The target was a type II toxin-antitoxin system VapC family toxin from an unclassified Sphingomonas.

Target sequence: MFYLDASAAVAAIAQEVHSEAMWQWLDEHAVDPILCSGWTGTEVASALSIKVRTGAYSMEDRVVAWNNWRRLRDASLADIAVIPEHFETATRFLDRPDLGLRAGDALHIAIAESGGLRLVTFDTQMADAALQLGVPVEAL

Starting minibinder sequence: SKKDYKKYTAEELLDEAIKVLKELLEAKKEGKDLEELIQEYFKIIIQFYKKLIENPELDYLDEEFAEVFYSPEMEEIREDLKKWKQR

Backbone model:
């Protein structure tokens, strides 16, 4: 079973450098359980908000991209609930400053760990930290 | 696996998705195993939404899909598809 972080989610719904690799991966795993969380969705919203603030997107472009996320999620993904224990686990991961984790990245790794899920991410720093924490990472 | 849905148009993928949904409905009424049809559905639907995300002008096709998928008669099929994604 797989867990998508925000970088994987954005690659699927926006046309960017990782989009082709992400769609090839999604096609290869179309029948497999692929999970996201409310945290994934929040970070997608954040990424789209940033694109508007930087001038890359209009407000209408953001609405279209958000609808793309909602459709992909409803059609092809399952949801894993974010629970208080995930925040406790993420806090423990952050006790290791050498990993270079941000709080949001630690939360993704904690969610993936709790479900025994393989992390799907294009963020190489998150991927490296996850492997050091014993969380498997999907090769993209 | 014989069908290469990557080569289908969005309209062809819509037609295939609706066809498989109707086959799922019939198979469920007959008490048949749904696994192969469910797998076929997900292979089709991922390519369908890929085409729509790449070509936003085709978004009206999602409305056509939704009329079938969200009809009352598909309620149990929708639940079976959800359970498959969370297994």
């Amino acid at each position: 079973m797989f867990y998508l972080d925000a970088s994987a989610a954005v690659a699927a719904i926006a046309q960017e450098v990782h989009s082709e690799a992400m769609w090839q991966w999604l096609d290869e795993h179309a029948v497999d359980p692929i999970l996201c969380s409310g945290w994934t969705g929040t970070e997608v919203a954040s990424a789209l908000s940033i694109k508007v603030r930087t001038g890359a997107y209009s407000m209408e472009d953001r609405v279209v991209a958000w609808n793309n996320w909602r459709r992909l999620r409803d059609a092809s993904l399952a949801d894993i609930a974010v629970i208080p224990e995930h925040f406790e686990t993420a806090t423990r991961f952050l006790d290791r400053p050498d990993l270079g984790l941000r709080a949001g990245d630690a939360l993704h790794i904690a969610i993936a760990e709790s479900g025994g899920l393989r992390l799907v991410t294009f963020d190489t720093q998150m991927a490296d930290a996850a492997l050091q924490l014993g969380v498997p990472v999907e090769a993209l | 696996s014989k069908k290469d849905y990557k080569k289908y148009t969005a309209e062809e993928l819509l037609d295939e998705a609706i066809k498989v949904l109707k086959e799922l409905l019939e198979a469920k009424k007959e008490g048949k195993d749904l696994e192969e049809l469910i797998q076929e559905y997900f292979k089709i639907i991922i390519q369908f939404y890929k085409k729509l995300i790449e070509n936003p002008e085709l978004d009206y096709l999602d409305e056509e899909f939704a009329e079938v998928f969200y009809s009352p008669e598909m309620e149990e099929i929708r639940e079976d598809l959800k359970k498959w994604k969370q297994r």

All structures and binding effects described here are computed estimates that only experiments could confirm.

## Trial 1: positions 42, 53 and 85

The starting binder, the first reference, received Phe42His and Ile53Leu in helix 2 and Lys85Tyr in helix 4. Phe42 had grazed the target, Ile53 had contacted target Ile13, Trp23 and Asn68, and Lys85 target Ser76 and Leu77. The replacements were predicted to be tolerated but were not retained. Tyr85 reached target Met1, Pro33, Leu35, Ala78 and Asp79, while Leu53 lost Asn68, so gains and losses may have cancelled.

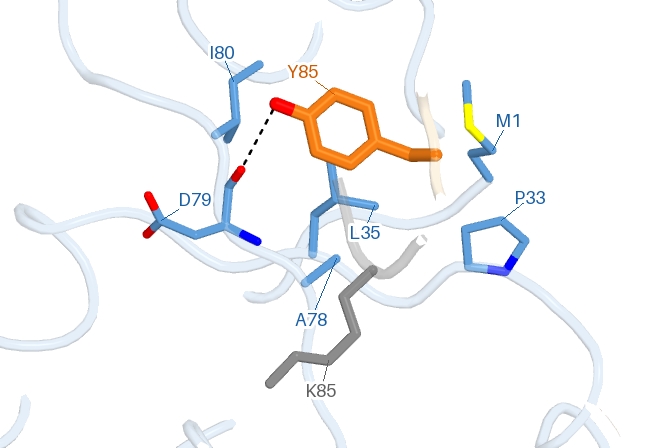
Lys85Tyr, with the old side chain (gray) overlaid on the new pose (orange) beside target Met1, Pro33, Leu35 and Asp79 (blue). Here and below, any dashes link polar atoms that lie close in one sampled model; only those that persist from model to model count as bonds in the text.

## Trial 2: positions 6, 46 and 87

Lys6Arg, Ile46Phe and Arg87Met were combined. In the binder's loops, Lys6 had salt-bridged target Asp27 and Arg87 had hydrogen-bonded to target Val31; Ile46, in helix 2, had rested against target Trp23, Leu26 and Ala30. The modelled interface deteriorated. Phe46 added target Leu72 and Ser76, but both polar links disappeared, leaving their loss and the ring's bulk as possible causes.

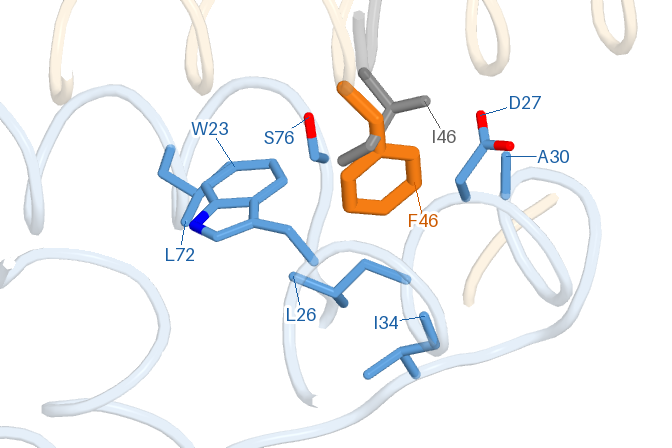
Ile46Phe among target Trp23, Leu26, Ala30, Leu72 and Ser76.

## Trial 3: positions 42, 46 and 54

Phe42Tyr, Ile46Glu and Glu54Gln altered the nonpolar contact at Ile46 and marginal ones near target Val31 and Gln15. The set was predicted to be severely damaging. No reliable binding pose emerged, although placing a charge against a hydrophobic patch was a plausible cause.

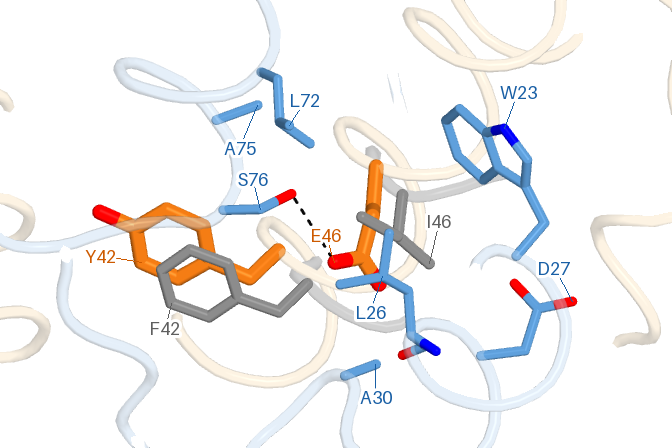
Ile46Glu and Phe42Tyr with target Trp23, Leu26, Ala30 and Ala75.

## Trial 4: position 46

Ile46Asn alone changed the side chain lying against target Trp23, Leu26 and Ala30. It was predicted to be damaging. Asn46 kept Ala30 and hydrogen-bonded to target Ser76, which apparently did not repay the lost hydrophobic contact with Trp23 and Leu26.

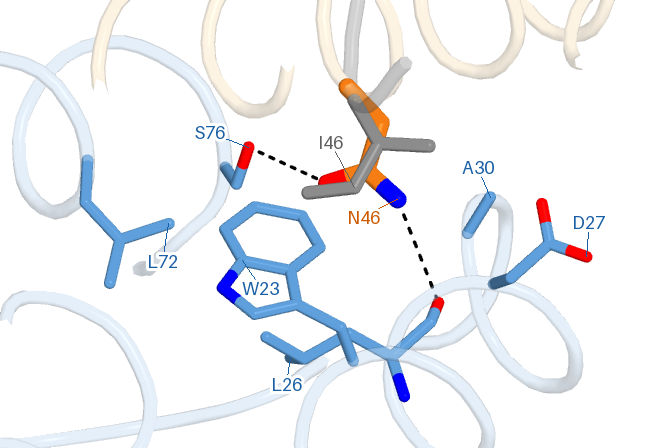
Ile46Asn with target Trp23, Leu26, Ala30 and Ser76.

## Trial 5: position 53

Ile53Asn replaced a residue touching target Ile13, Trp23 and Asn68. The modelled interface improved, and this design became the reference. Asn53 kept Trp23, hydrogen-bonded to the backbone of target Ala12 and Ala14, and used its own backbone to bond with target Gln15. The amide probably suited the accessible backbone where this target helix gives way to a loop.

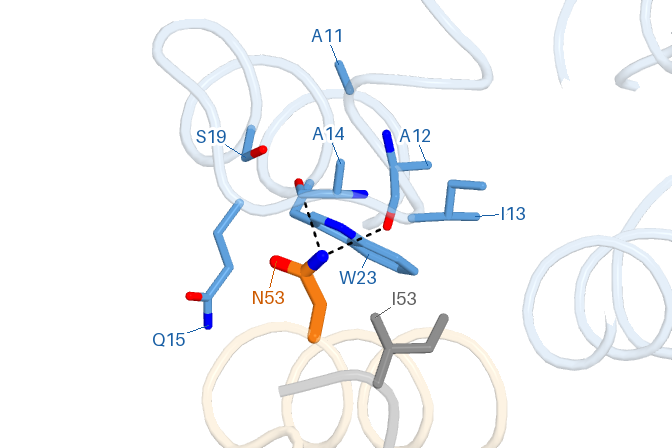
Ile53Asn near target Ala12, Ala14, Gln15 and Trp23.

## Trial 6: positions 63, 65 and 82

Glu63Gln and Phe65Glu in helix 3 accompanied Lys82Arg in helix 4. Phe65 had covered target Ala75, while Glu63 and Lys82 had brushed target Arg71 and Ala78, respectively. The modelled interface deteriorated sharply. Arg82 bonded to the backbone of target Asp74, but Gln63 and Glu65 made no lasting contact, and binder Tyr41 and Phe42 lost interactions. Exchanging an aromatic ring for a charge may have unsettled this region.

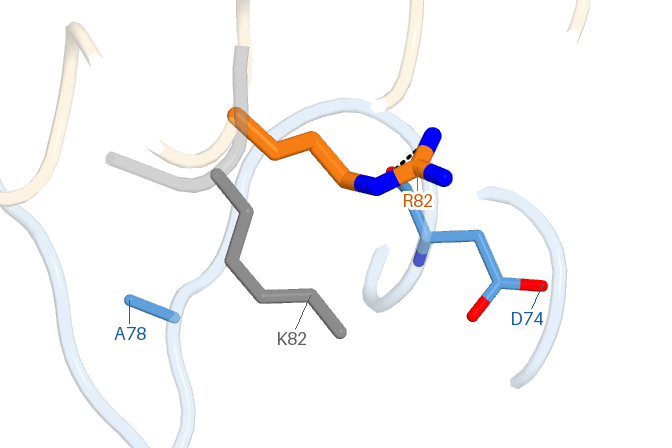
Lys82Arg near target Asp74 and Ala78.

## Trial 7: positions 54 and 62

Glu54Thr changed a residue skirting target Gln15, and Asp62Tyr a helix 3 residue salt-bridged to target Arg71. The pair was predicted to be damaging. Thr54 remained peripheral, and Tyr62 lay against Arg71 without pairing its charge. That loss may have mattered, even though binder Asp59 formed a substitute bridge.

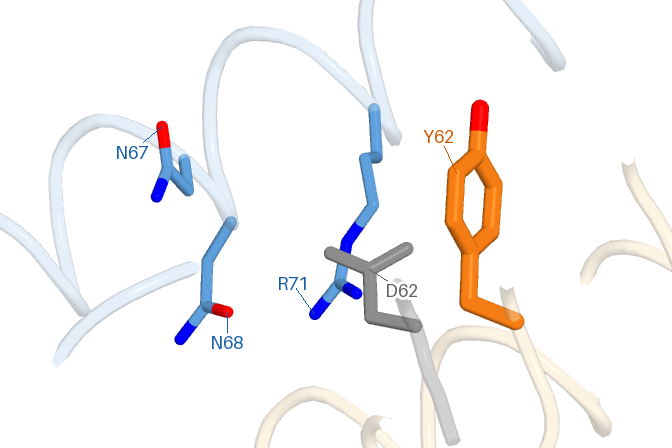
Asp62Tyr beside target Asn67, Asn68 and Arg71.

## Trial 8: positions 42, 46 and 62

Phe42Ser, Ile46Tyr and Asp62Gln came together. Phe42 had contacted target Val31 and Ser76, Ile46 the target's Trp23 patch, and Asp62 target Arg71. The predicted damage was large, and the binder could not be placed reliably. Lost aromatic packing, crowding at position 46 and removal of the charge could each have contributed.

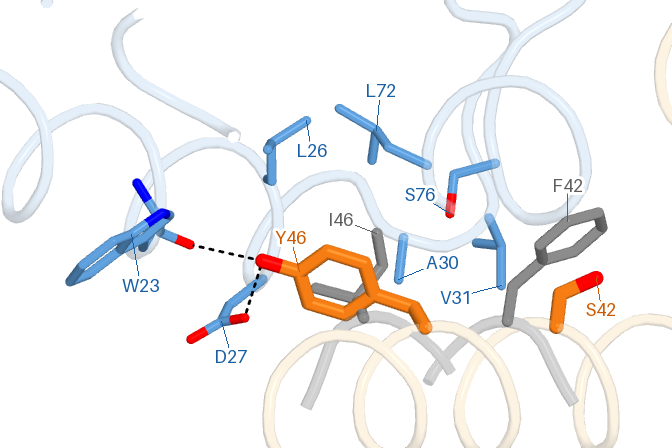
Ile46Tyr and Phe42Ser with target Trp23, Ala30, Val31 and Ser76.

## Trial 9: positions 54 and 63

Glu54Phe and Glu63Asp replaced glutamates that had scarcely reached target Gln15 and Arg71, respectively. The pair was predicted to be advantageous and entered the reference. Phe54 spread over target Gln15, Ser19, Glu20 and Trp23, while Asp63 formed a salt bridge with Arg71, which binder Tyr70 now also touched. Added aromatic surface, a better placed charge, or both could explain the gain.

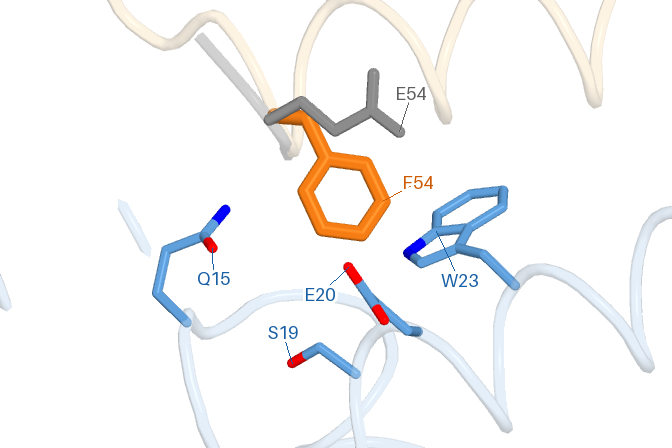
Glu54Phe with target Gln15, Ser19, Glu20 and Trp23.

## Trial 10: position 69

Phe69Tyr added a hydroxyl to a helix 3 ring resting on target Asp74 and Ala75. A large deterioration of the modelled interface followed. Tyr69 hydrogen-bonded to the Asp74 backbone and kept Ala75, but binder Tyr49 lost its Ala75 contact. The hydroxyl may have disturbed a close fit, though these modest shifts hardly explained the size of the effect.

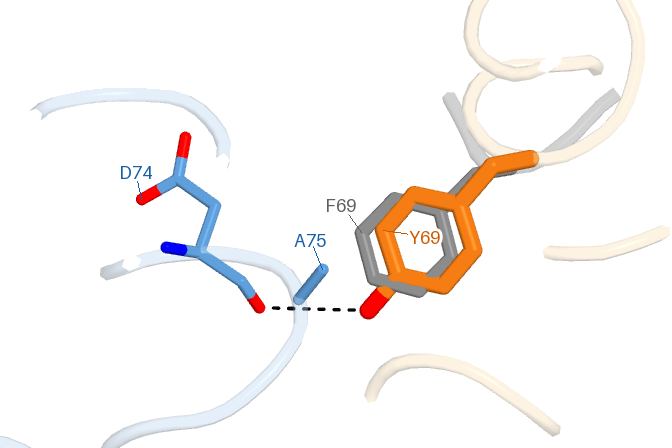
Phe69Tyr beside target Asp74 and Ala75.

## Trial 11: position 66

Ala66Ile enlarged a helix 3 residue touching target Arg71. It was predicted to be strongly damaging. Ile66 still met Arg71, but binder Tyr70 lost its packing there and binder Asp62 its backbone hydrogen bond. Although binder Asp59 gained a salt bridge, the branched side chain probably crowded the arginine.

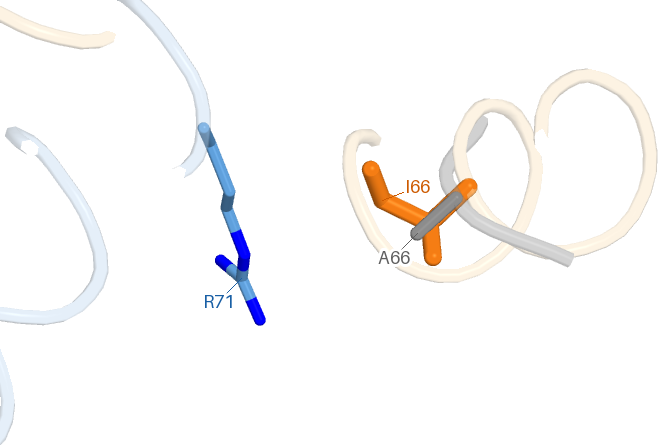
Ala66Ile beside target Arg71.

## Trial 12: positions 54, 59 and 82

Phe54Trp was joined by Asp59Asn and Lys82Glu. Phe54 had covered target Gln15, Ser19, Glu20 and Trp23, whereas the other two had been peripheral. The modelled interface deteriorated greatly. Glu82 engaged target Ala78 and Asp79, but Trp54 lost Trp23. A poorly fitting indole or the charge reversal at position 82 may have been responsible.

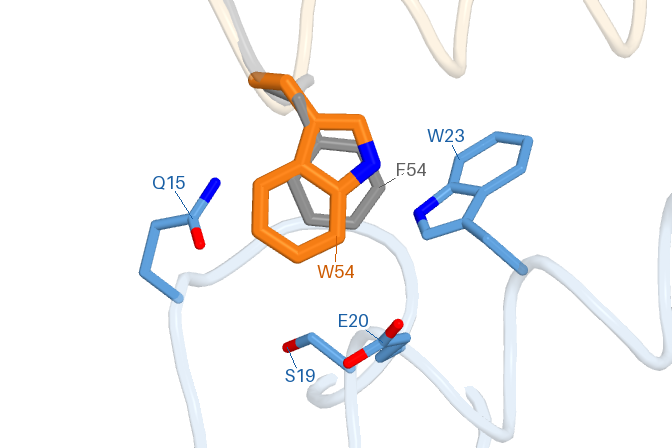
Phe54Trp with target Gln15, Ser19, Glu20 and Trp23.

## Trial 13: position 46

Ile46Leu moved the branch point of the side chain facing target Trp23, Leu26 and Ala30. The replacement was predicted to be severely damaging. Leu46 exchanged Leu26 for target Ser76, binder Phe42 lost target Val31, and the salt bridge to target Asp27 passed from binder Lys6 to Lys50. Together with the earlier variants, this suggested that the site required isoleucine's shape as well as its hydrophobicity.

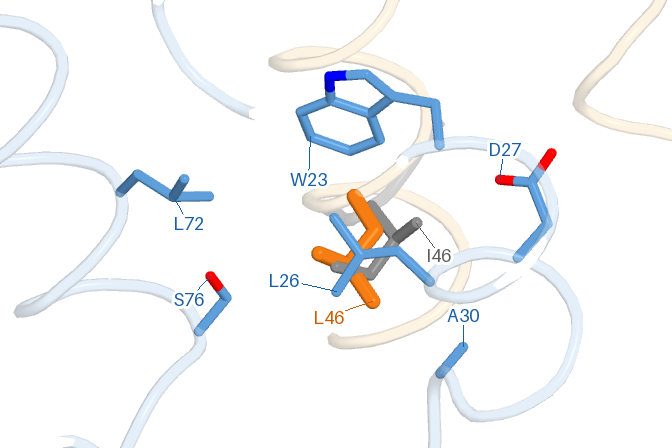
Ile46Leu among target Trp23, Leu26, Ala30 and Ser76.

## Trial 14: position 59

Asp59Asn neutralized a helix 3 residue in faint contact with target Val64 and Asn68. It was predicted to be tolerated, and the reference stayed unchanged. Asn59 hydrogen-bonded to Asn68 without evident benefit. The damage in trial 12 therefore probably involved the other replacements.

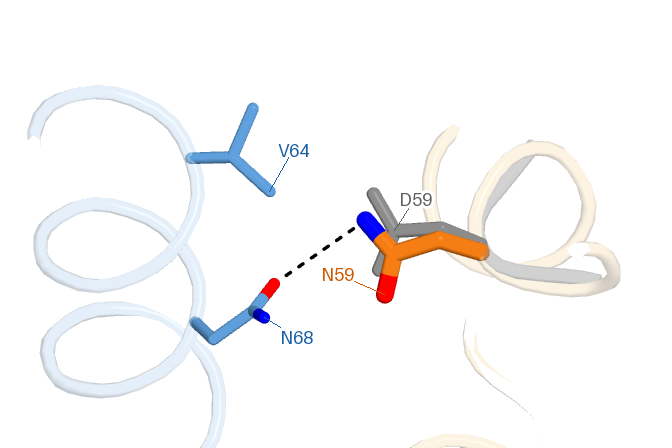
Asp59Asn near target Val64 and Asn68.

## Trial 15: position 69

Phe69Met put a flexible chain in place of the ring on target Asp74 and Ala75. The modelled interface deteriorated. Met69 held no consistent target contact, and binder Tyr41, Phe42 and Tyr49 also lost interactions. Given the tyrosine result, the site appeared to prefer a rigid, wholly nonpolar ring.

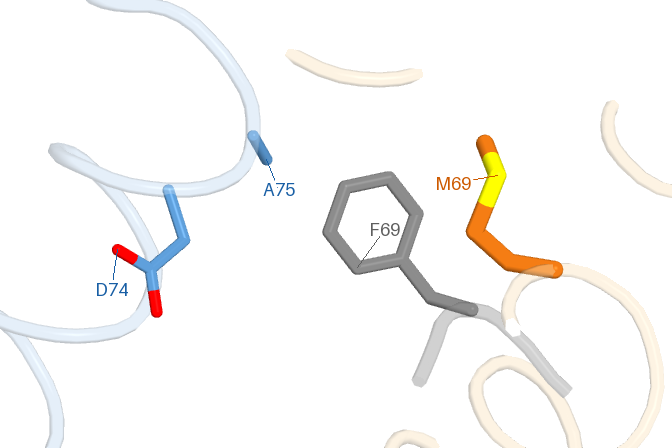
Phe69Met with target Asp74 and Ala75.

## Trial 16: position 82

Lys82Asn shortened and neutralized a residue that had grazed target Ala78. This was predicted to be damaging. Asn82 stayed marginal and binder Phe42 lost target Val31, but the local contacts offered no clear explanation.

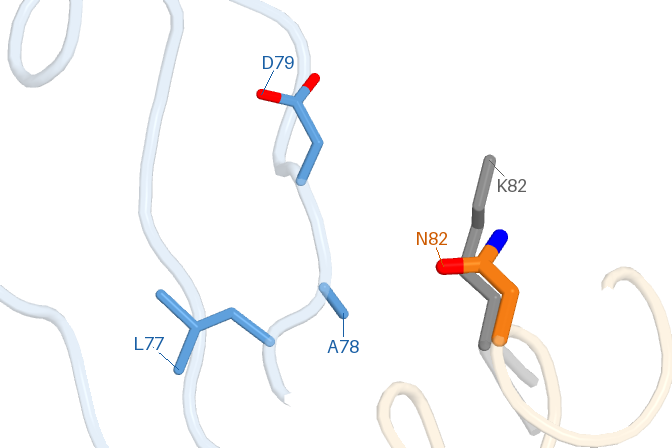
Lys82Asn near target Leu77, Ala78 and Asp79.

## Trial 17: position 43

Lys43Asn changed a helix 2 residue lying against Val31 in a target loop. The modelled interface deteriorated, with Asn43 only skimming target Ala30 and Val31. Lysine's long aliphatic stem had probably supplied packing that the short amide could not.

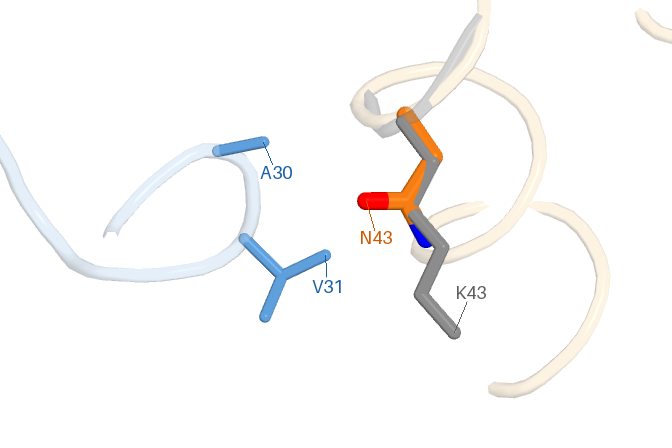
Lys43Asn near target Ala30 and Val31.

## Trial 18: positions 62, 70 and 84

Asp62Trp and Tyr70Asn in helix 3 were combined with Trp84Tyr in helix 4. Asp62 had paired with target Arg71, Tyr70 had engaged target Arg71 and Asp74, and Trp84 had touched target Val31. The combination was predicted to be highly damaging. Trp62 lay on Arg71 and target Ala75 without a salt bridge, Asn70 disengaged, and Tyr84 made only glancing contact. These losses probably accumulated, although none was isolated.

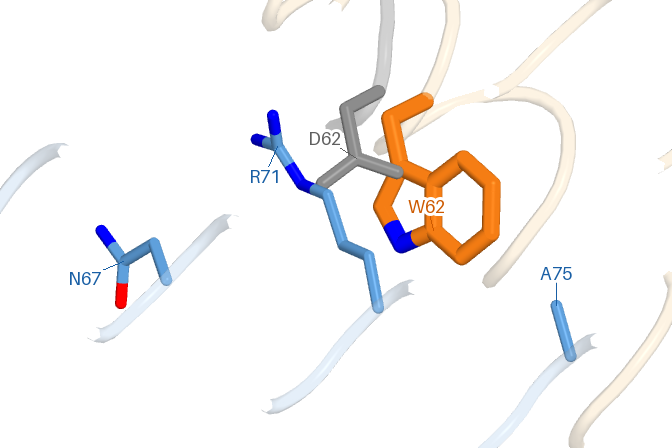
Asp62Trp with target Asn67, Arg71 and Ala75.

## Trial 19: positions 39, 49 and 53

Gln39Glu, Tyr49Leu and Asn53Phe all lay in helix 2. On the target, Gln39 had touched Val31; Tyr49 had met Trp23, Arg71, Leu72 and Ala75; and Asn53 had engaged Gln15 and Trp23. The modelled interface improved, giving a new reference. Glu39 kept Val31, Leu49 kept Arg71 and Leu72, and Phe53 spanned target Ile13, Trp23, Asn68, Arg71 and Leu72, although binder Asp63 lost its salt bridge. The smaller Leu49 may have made room for Phe53, whose broad packing offered an alternative to asparagine's hydrogen bonding.

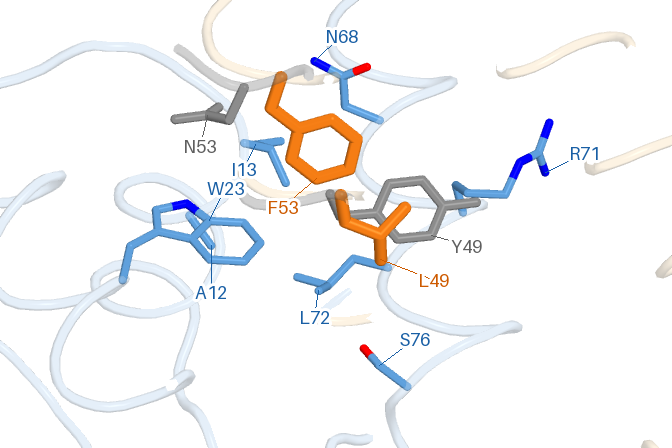
Asn53Phe and Tyr49Leu among target Ile13, Trp23, Asn68, Arg71 and Leu72.

## Final design and target preferences

The trial 19 design was the best overall and was predicted to be far better than the start. It carried Gln39Glu, Tyr49Leu, Ile53Phe (by way of asparagine), Glu54Phe and Glu63Asp.

Final sequence: SKKDYKKYTAEELLDEAIKVLKELLEAKKEGKDLEELIEEYFKIIIQFLKKLFFNPELDYLDDEFAEVFYSPEMEEIREDLKKWKQR

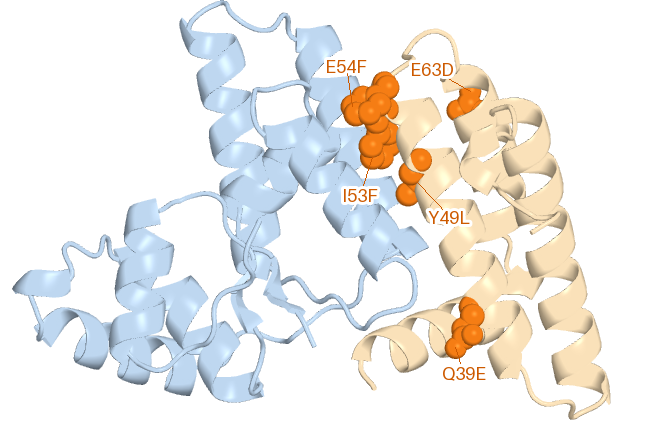
The final complex, with the target pale blue, the binder pale orange and side chains differing from the start as orange spheres.

The predictions favored a closely fitted hydrophobic face on binder helix 2, centred on target Trp23. This meant isoleucine at position 46 and phenylalanines at 53 and 54, with leucine at 49, although the last three entered only in combined replacements. Asparagine was a polar alternative at 53 while tyrosine occupied 49. Binder Phe42 and the long stem of Lys43 covered target Val31, and binder Lys6 and Gln47 supplied polar partners for target Asp27.

On helix 3, the predictions favored an acidic residue at 62 and a small one at 66 against target Arg71. Nonpolar rings at 65 and 69 covered target Ala75, and tyrosine at 70 hydrogen-bonded to target Arg71 and Asp74. In helix 4, Trp84, Lys85 and Gln86 bonded to the backbone of target loops.

The predictions disfavored polar or differently shaped side chains at binder position 46, added bulk at 66, tyrosine or methionine at 69, and shortening Lys43 or Lys82 to asparagine. They also favored preserving existing packing over gaining a hydrogen bond at positions 46 and 69.